The surface we are looking at belongs to holo-[acyl-carrier-protein] synthase from Neisseria meningitidis serogroup C / serotype 2a. It is mostly helical, bordered by strands and loops, and mixes exposed hydrophobic side chains with charged ones. The binder was an antibody Fv, numbered here sequentially along each chain. Every structure and every effect on binding came from a model that predicts complexes and rates their interfaces, so nothing was measured.

The target sequence: MIYGIGTDIVSLKRIIRLNKKFGQAFAGRILTPEELLEFPQAGKPVNYLAKRFAAKEAFAKAVGTGIRGAVSFRNIGIGHDALGKPEFFYGPALSKWLEEQGISRVSLSMSDEEDTVLAFVVAEK

The starting antibody: VH: QVQLVQSGAEVKKPGASVKVSCKASGYTSTVLYIHWVRQAPGQGLEWMGYINLKNGKAKYNEKFKGKATMTSDTSASTAYMELSSLRSDDTAVYYCARPFYDNDLLQAYWGQGTTVTVSS VL: DIVMTQSPSTLSASVGDRVTITCKASQSISTFLAWYQQKPGKAPKLLISDATSLQSGVPSRFSGSGSGTEFTLTISSLQPDDFATYFCQQLLQLPWTFGQGTKLEIK

A model of the two together, with the target as the first chain:
Amino acid sequence: MIYGIGTDIVSLKRIIRLNKKFGQAFAGRILTPEELLEFPQAGKPVNYLAKRFAAKEAFAKAVGTGIRGAVSFRNIGIGHDALGKPEFFYGPALSKWLEEQGISRVSLSMSDEEDTVLAFVVAEK
Amino acid sequence: QVQLVQSGAEVKKPGASVKVSCKASGYTSTVLYIHWVRQAPGQGLEWMGYINLKNGKAKYNEKFKGKATMTSDTSASTAYMELSSLRSDDTAVYYCARPFYDNDLLQAYWGQGTTVTVSS
Amino acid sequence: DIVMTQSPSTLSASVGDRVTITCKASQSISTFLAWYQQKPGKAPKLLISDATSLQSGVPSRFSGSGSGTEFTLTISSLQPDDFATYFCQQLLQLPWTFGQGTKLEIK
């Protein structure tokens, strides 16, 4: 059963401006500890940030809260399965919160084109 | 509630090796990074590196390359750190730790520590 | 590497005193700083994250301030349980680095 859906579109130009303005502080605010460890090795740093920003915003829309409380940028992680498909992972507070809401699965799809990234998220109950 | 429980104290001779374990219990995430930090007697804390429990990939502080080898057993939610060619200056308490997150109410960010004593 | 420098290295104080411990980063770390308390034979205990955020269960007499390169841990009225060693840690980039520690001793 669908709990909710969320989408978000992010311009690479916006991420470039934020990253230039704040430097590593921007990455530190939107990346989980795990993602921050991976970030220095990203081949396309701006694209890496844009994808995570879009995915986390879409997540927050899908679960209906926006970015607040346990649903925070640093609690929502994006990893990849063995086939390279993106998947979410969570900090402990968010994992507990999802369980309390009865959200059993949250699926992610992303697409990017030139200077734009789209994320689409489906939360299931 | 995530807890990190480490293996017990070890006394070793110079030249020997030791393997310290860190078991994560209560963890529900599919991705877990375990960091290792050492503290020599009367000294400060020194970050040694981390391991990703899911895929076994490790990253080391350059100071500890060749000294430390980090491995994992994903099915047991356990990280290991092996110290080789022990010297007396490897005597320290070795902690495992996990990152803390937003709204994190869990009490055990650090394992209890494993004392390794290297003496002739 | 980002060098974290604490001062003082040792601080003698009495119960009821207000004490201040300073941590300086060799480059800006924004607010990516944690404070820990460590008692002999125990693992470090997180007191403050993100420079100012008091952890659950930590007494309100503890507070943190600062951003950028200079940070302060303050204990407003020292209690017997507060005699310990305190460390700062930067969490902006690897290698994560710690201050050398401040030992808070009873006068």

Each round made substitutions in the best design so far, the incumbent, and was judged against it.

## Round 1

We begin with heavy-chain N103D in CDR-H3, where the asparagine only grazed target G69, A70, N75 and A93. The substitution was predicted to be neutral, and the incumbent stayed. The antibody took a different pose, with the aspartate hydrogen-bonding to target H80 and, through its backbone, K51. New bonds in another pose need not mean a better interface.

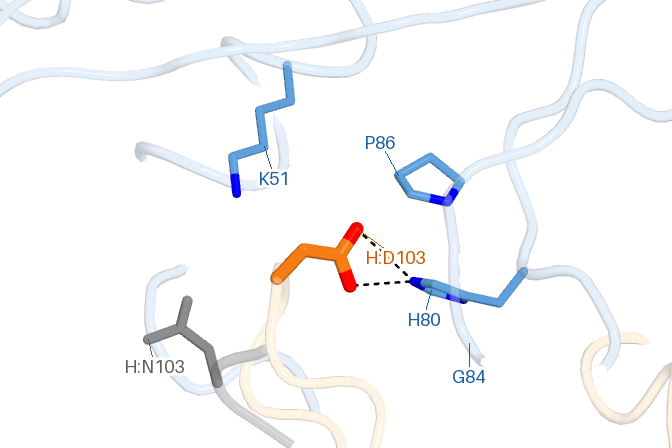
Heavy-chain N103D, with the old side chain in gray overlaid on the new pose, the new one in orange, and target K51, H80, G84 and P86 in blue. The close-ups each come from a single predicted structure, whose polar contacts are dashed; the description keeps to bonds found in a majority of the models.

## Round 2

Heavy-chain R98Y + N103Y replaced that asparagine and an arginine that brushed target P92. Computed binding went down sharply. The model could not place the antibody reliably; two added rings may have disturbed CDR-H3.

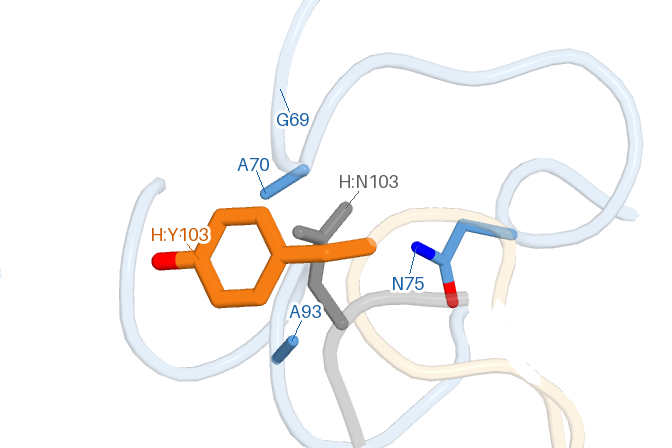
Heavy-chain N103Y with target G69, A70, N75 and A93.

## Round 3

Next came heavy-chain D102H with light-chain L92H + Q93T. The aspartate had salt-bridged target R74 and hydrogen-bonded to S72 and N75; the leucine rested on target Q24, which the glutamine skimmed. The set was predicted to be severely damaging. No dependable pose emerged, and removing the salt bridge is only one possible cause.

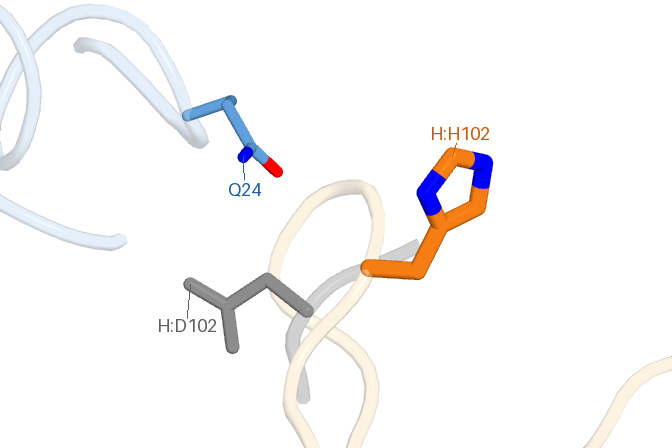
Heavy-chain D102H, old binder overlaid on the new pose, with target Q24.

## Round 4

Heavy-chain T30F + N103L changed a threonine with no stable contact and the lightly engaged asparagine. The pair was probably inferior by the score. Phenylalanine lay against target Y90, S95, L98 and E99, while leucine found no lasting partner. The pose shifted and heavy-chain Y101 lost its hydrogen bond to target E34, perhaps offsetting the new packing.

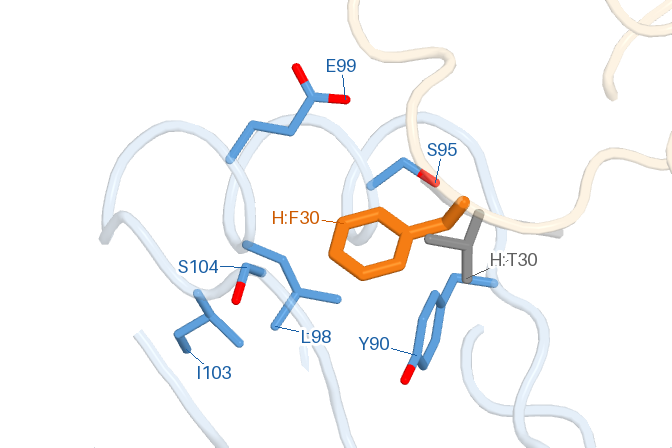
Heavy-chain T30F, old binder overlaid on the new pose, with target Y90, S95, L98 and E99.

## Round 5

Heavy-chain N103F was paired with light-chain F32E, removing a ring that covered target A25, G28 and R29. This was computed to be highly unfavorable. With the pose uncertain, contacts could not tell us whether the added bulk or the added charge mattered.

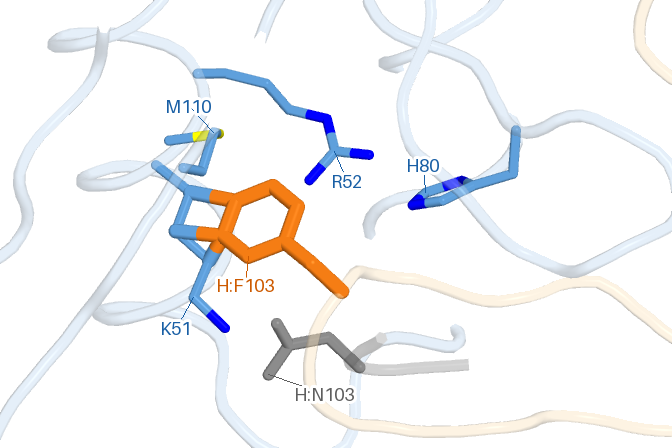
Heavy-chain N103F, old binder overlaid on the new pose, with target K51, R52, H80 and M110.

## Round 6

Light-chain F32Q + L94G replaced that same ring and a leucine resting on target L37. Computed binding went up greatly, and this became the incumbent.

Both new residues made only faint contact, glutamine with target G28, L36 and R74, glycine with L37. But the pose shifted, bringing heavy-chain H35 and Y50 against target E34, the histidine with a hydrogen bond. Trimming the light chain may have let the heavy chain settle better, though neither substitution can be credited alone.

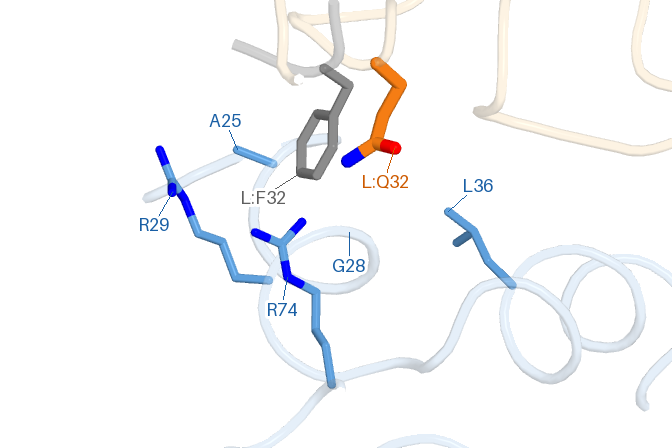
Light-chain F32Q with target A25, G28, R29, L36 and R74.

## Round 7

Heavy-chain Y33H altered a CDR-H1 tyrosine lying against target E34. It was predicted to be deleterious. Histidine touched target E34 and F89, but neighboring heavy-chain H35 lost its packing on E34. The smaller, more polar ring possibly supported this patch less well.

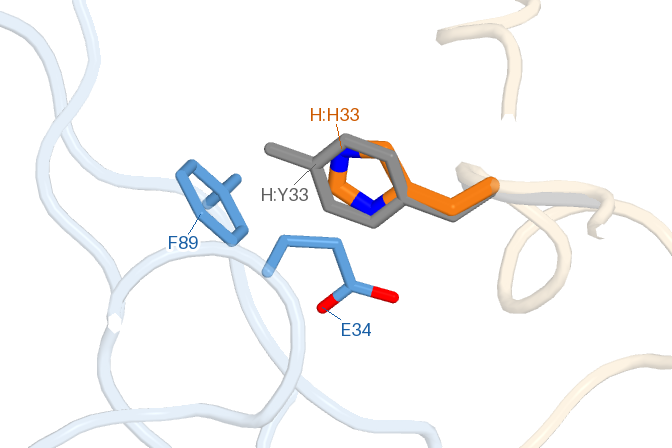
Heavy-chain Y33H with target E34 and F89.

## Round 8

Heavy-chain Y33H returned with light-chain Q32L + S53K. The glutamine had skimmed target G28, L36 and R74, and the serine had no regular partner. Computed binding was essentially unchanged, so the incumbent remained. Histidine again met target E34 and F89, leucine settled on G28, and lysine sat near the like-charged R74. The light-chain pair apparently compensated for the histidine, perhaps through the leucine's packing.

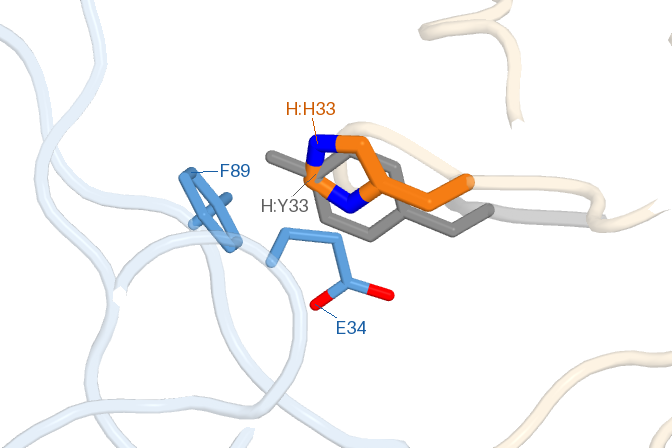
Heavy-chain Y33H beside target E34 and F89.

## Round 9

Heavy-chain F100V shrank a CDR-H3 residue that leaned on target P92. It was predicted to be beneficial and was carried forward. Valine touched the same proline, so the contacts did not explain the gain; a compact side chain may simply fit more easily.

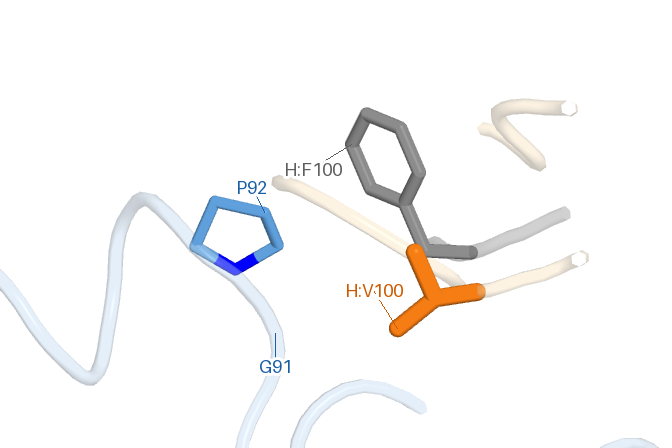
Heavy-chain F100V with target G91 and P92.

## Round 10

Heavy-chain V31L came with light-chain W96V. The original valine contacted target E87 and F89, and the tryptophan covered P33 and L37. The variant was far inferior by the score and had no trustworthy pose. Losing a broad ring over those hydrophobic residues is a plausible cause, though it was not isolated.

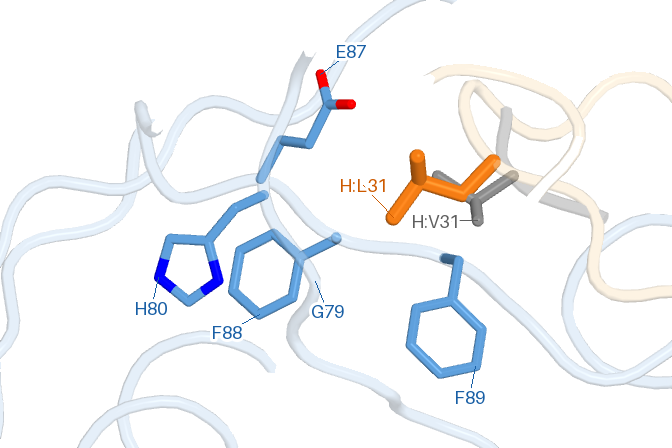
Heavy-chain V31L with target G79, H80, E87, F88 and F89.

## Round 11

Heavy-chain N52D put a charge at a CDR-H2 position with no persistent target contact. It was predicted to be tolerated, without displacing the incumbent. Aspartate also stayed clear of the target, which probably explains the indifference, although light-chain Q32 gained a hydrogen bond to the backbone of target G28.

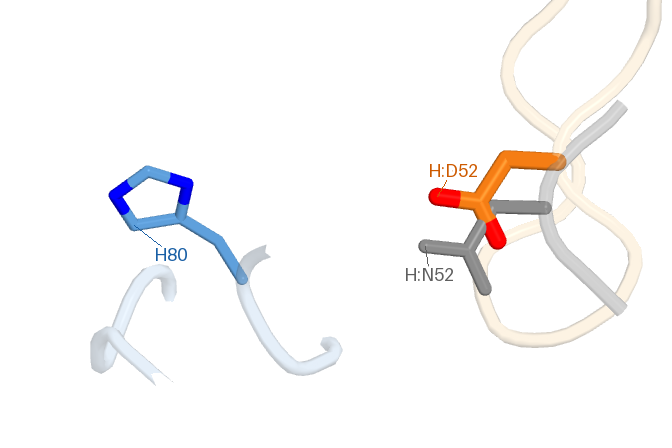
Heavy-chain N52D with target H80.

## Round 12

Heavy-chain L32R accompanied light-chain I29V + T31D. Of the old residues, the isoleucine grazed target Q24 and the others had no steady partner. Computed binding went up slightly, giving a new incumbent.

Arginine salt-bridged target E87 and lay against F89, suiting its charged tip and long aliphatic stem. Heavy-chain Y27 gained hydrogen bonds to target S95 and E99, while the two light-chain positions added no contacts. The small gain could not be assigned to one substitution.

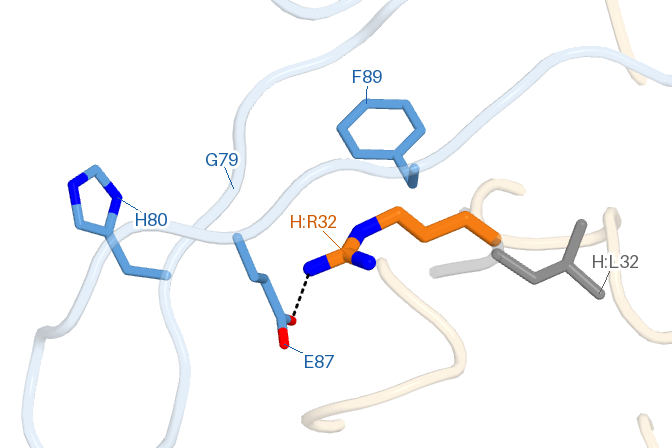
Heavy-chain L32R with target G79, H80, E87 and F89.

## Round 13

Heavy-chain D102Y was combined with light-chain L92V. By now the aspartate touched target A93 and hydrogen-bonded to its backbone; the leucine still rested on Q24. The pair was computed to be strongly unfavorable. Tyrosine reached target S72, R74 and N75, and valine made a backbone hydrogen bond to Q24. These contacts seemingly could not replace the originals.

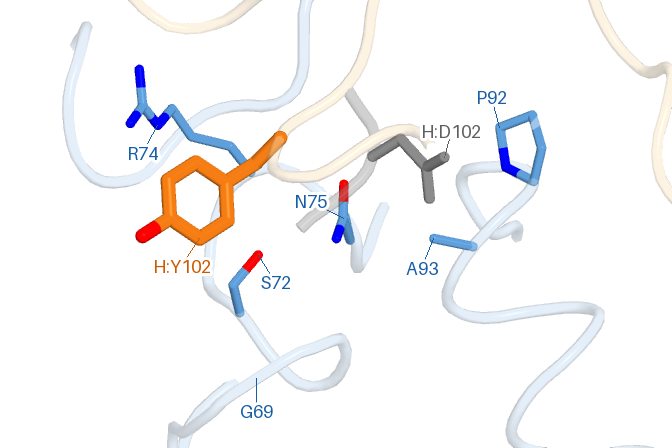
Heavy-chain D102Y with target S72, R74, N75 and A93.

## Round 14

Heavy-chain Y33N and light-chain S30I + W96Y involved three patches: the tyrosine sat on target E34 and F89, the serine on Q24, and the tryptophan on P33 and L37. Computed binding fell steeply. No pose was convincing, perhaps because two aromatic contacts were disturbed at once.

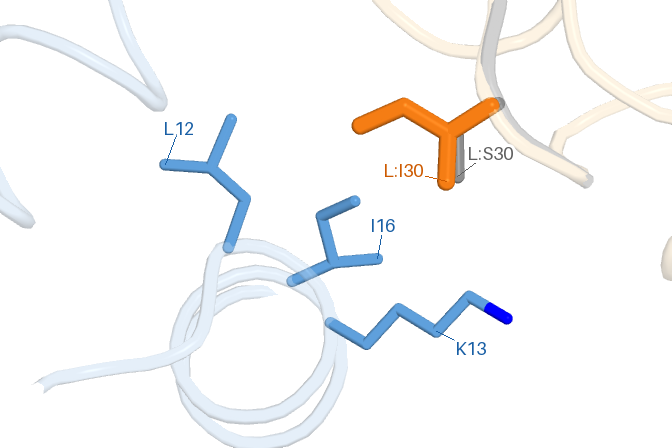
Light-chain S30I, old binder overlaid on the new pose, with target L12, K13 and I16.

## Round 15

Heavy-chain R32Y + Y33F exchanged the arginine paired with target E87 and the tyrosine on E34 and F89. The prediction was neutral, and the incumbent held. The new tyrosine met target F89 and Y90, and phenylalanine kept its predecessor's contacts. Neither the salt bridge nor the hydroxyl of heavy-chain Y33 appeared essential.

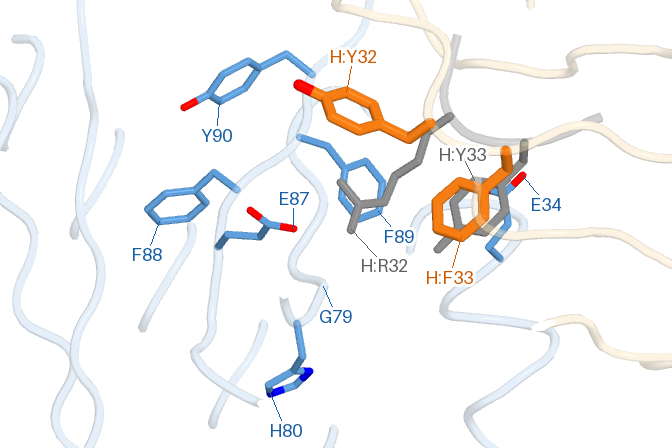
Heavy-chain R32Y + Y33F with target E34, E87, F89 and Y90.

## Round 16

Heavy-chain R32W + H35K came with light-chain S28Q. The arginine had engaged target E87 and F89, while the histidine hydrogen-bonded to E34 and the serine to Q24. Together they were predicted to be very damaging, and the pose was left in doubt. Lysine might complement target E34 in charge yet miss the histidine's geometry, but the other substitutions could also be responsible.

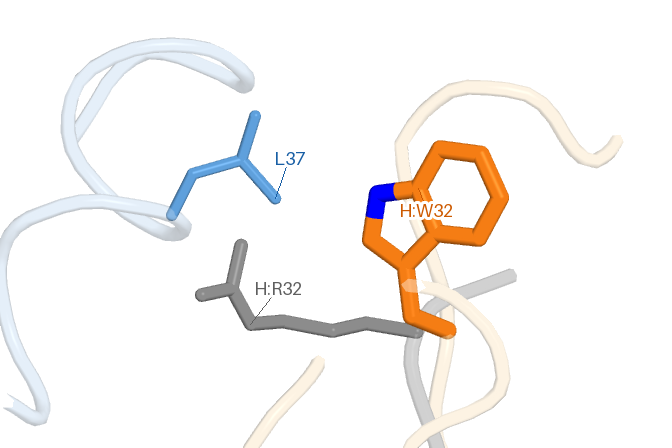
Heavy-chain R32W, old binder overlaid on the new pose, with target L37.

## Round 17

Heavy-chain Y101W + N103Y was joined by light-chain S28Q. The old tyrosine touched target P33 and hydrogen-bonded to R74, the asparagine remained peripheral, and the serine bonded to Q24. This design was far inferior by the score. Tryptophan lay instead on target T32 and F89 through P92, the new tyrosine met R74, and glutamine scarcely reached Q24. The extra packing presumably failed to repay the lost hydrogen bonds.

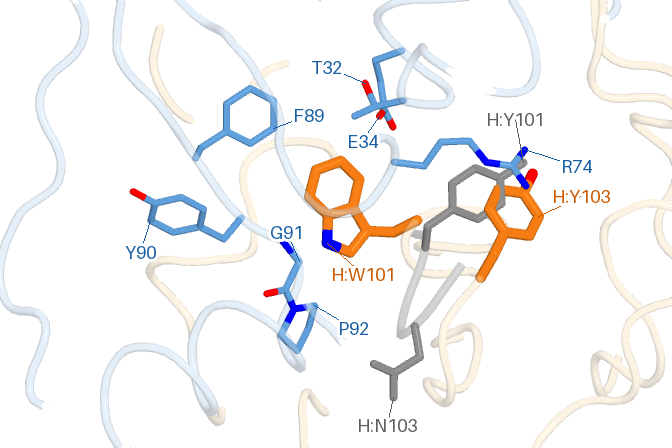
Heavy-chain Y101W + N103Y with target T32, R74, F89, Y90, G91 and P92.

## Round 18

Heavy-chain R32L restored leucine where arginine engaged target E87 and F89. Computed binding hardly moved, and the incumbent was kept. Leucine retained the F89 contact, while the salt bridge disappeared, as did the hydrogen bonds from heavy-chain Y27 to target S95 and E99. Those interactions therefore seemed minor or replaceable.

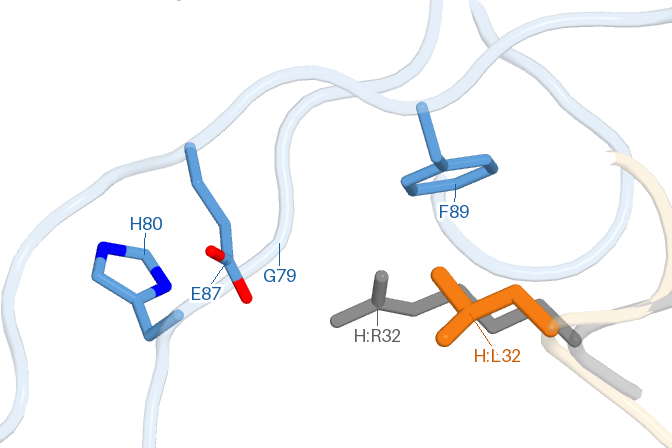
Heavy-chain R32L with target G79, H80, E87 and F89.

## The design and its target

The best design overall came from round 12 and was far superior to the start by the score. It carried heavy-chain L32R + F100V and light-chain I29V + T31D + F32Q + L94G.

Its sequence: VH: QVQLVQSGAEVKKPGASVKVSCKASGYTSTVRYIHWVRQAPGQGLEWMGYINLKNGKAKYNEKFKGKATMTSDTSASTAYMELSSLRSDDTAVYYCARPVYDNDLLQAYWGQGTTVTVSS VL: DIVMTQSPSTLSASVGDRVTITCKASQSVSDQLAWYQQKPGKAPKLLISDATSLQSGVPSRFSGSGSGTEFTLTISSLQPDDFATYFCQQLLQGPWTFGQGTKLEIK

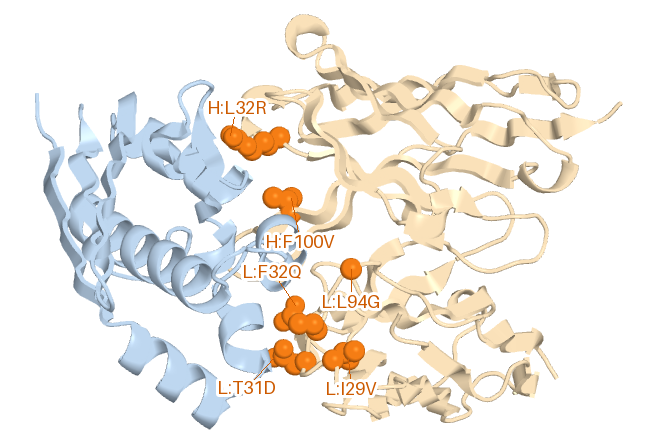
The whole final complex, with the target pale blue, the binder pale orange and side chains that differ from the start as orange spheres.

So what did this target want? The predictions favored aromatic cover for target P33 and L37, shared among light-chain W96 and heavy-chain W47, Y50 and Y101. Target E34 took a hydrogen bond from heavy-chain H35 and packing from tyrosine or phenylalanine at heavy-chain 33. Target R74 was met by heavy-chain Y101 and two acids, heavy-chain D104 and light-chain D50. Short polar residues, heavy-chain D102 and light-chain S28, hydrogen-bonded to target A93 and Q24 respectively.

The predictions also favored modest size: valine at heavy-chain 100 against target P92, and glutamine with glycine at light-chain 32 and 94. Heavy-chain 32 was permissive, with arginine, leucine and tyrosine all reaching target F89.

They argued against histidine alone at heavy-chain 33. Less certainly, because these came only in combinations, they argued against shrinking light-chain W96, putting bulky hydrophobic residues at heavy-chain 103, and replacing heavy-chain H35, Y101 or D102 or light-chain S28 or L92.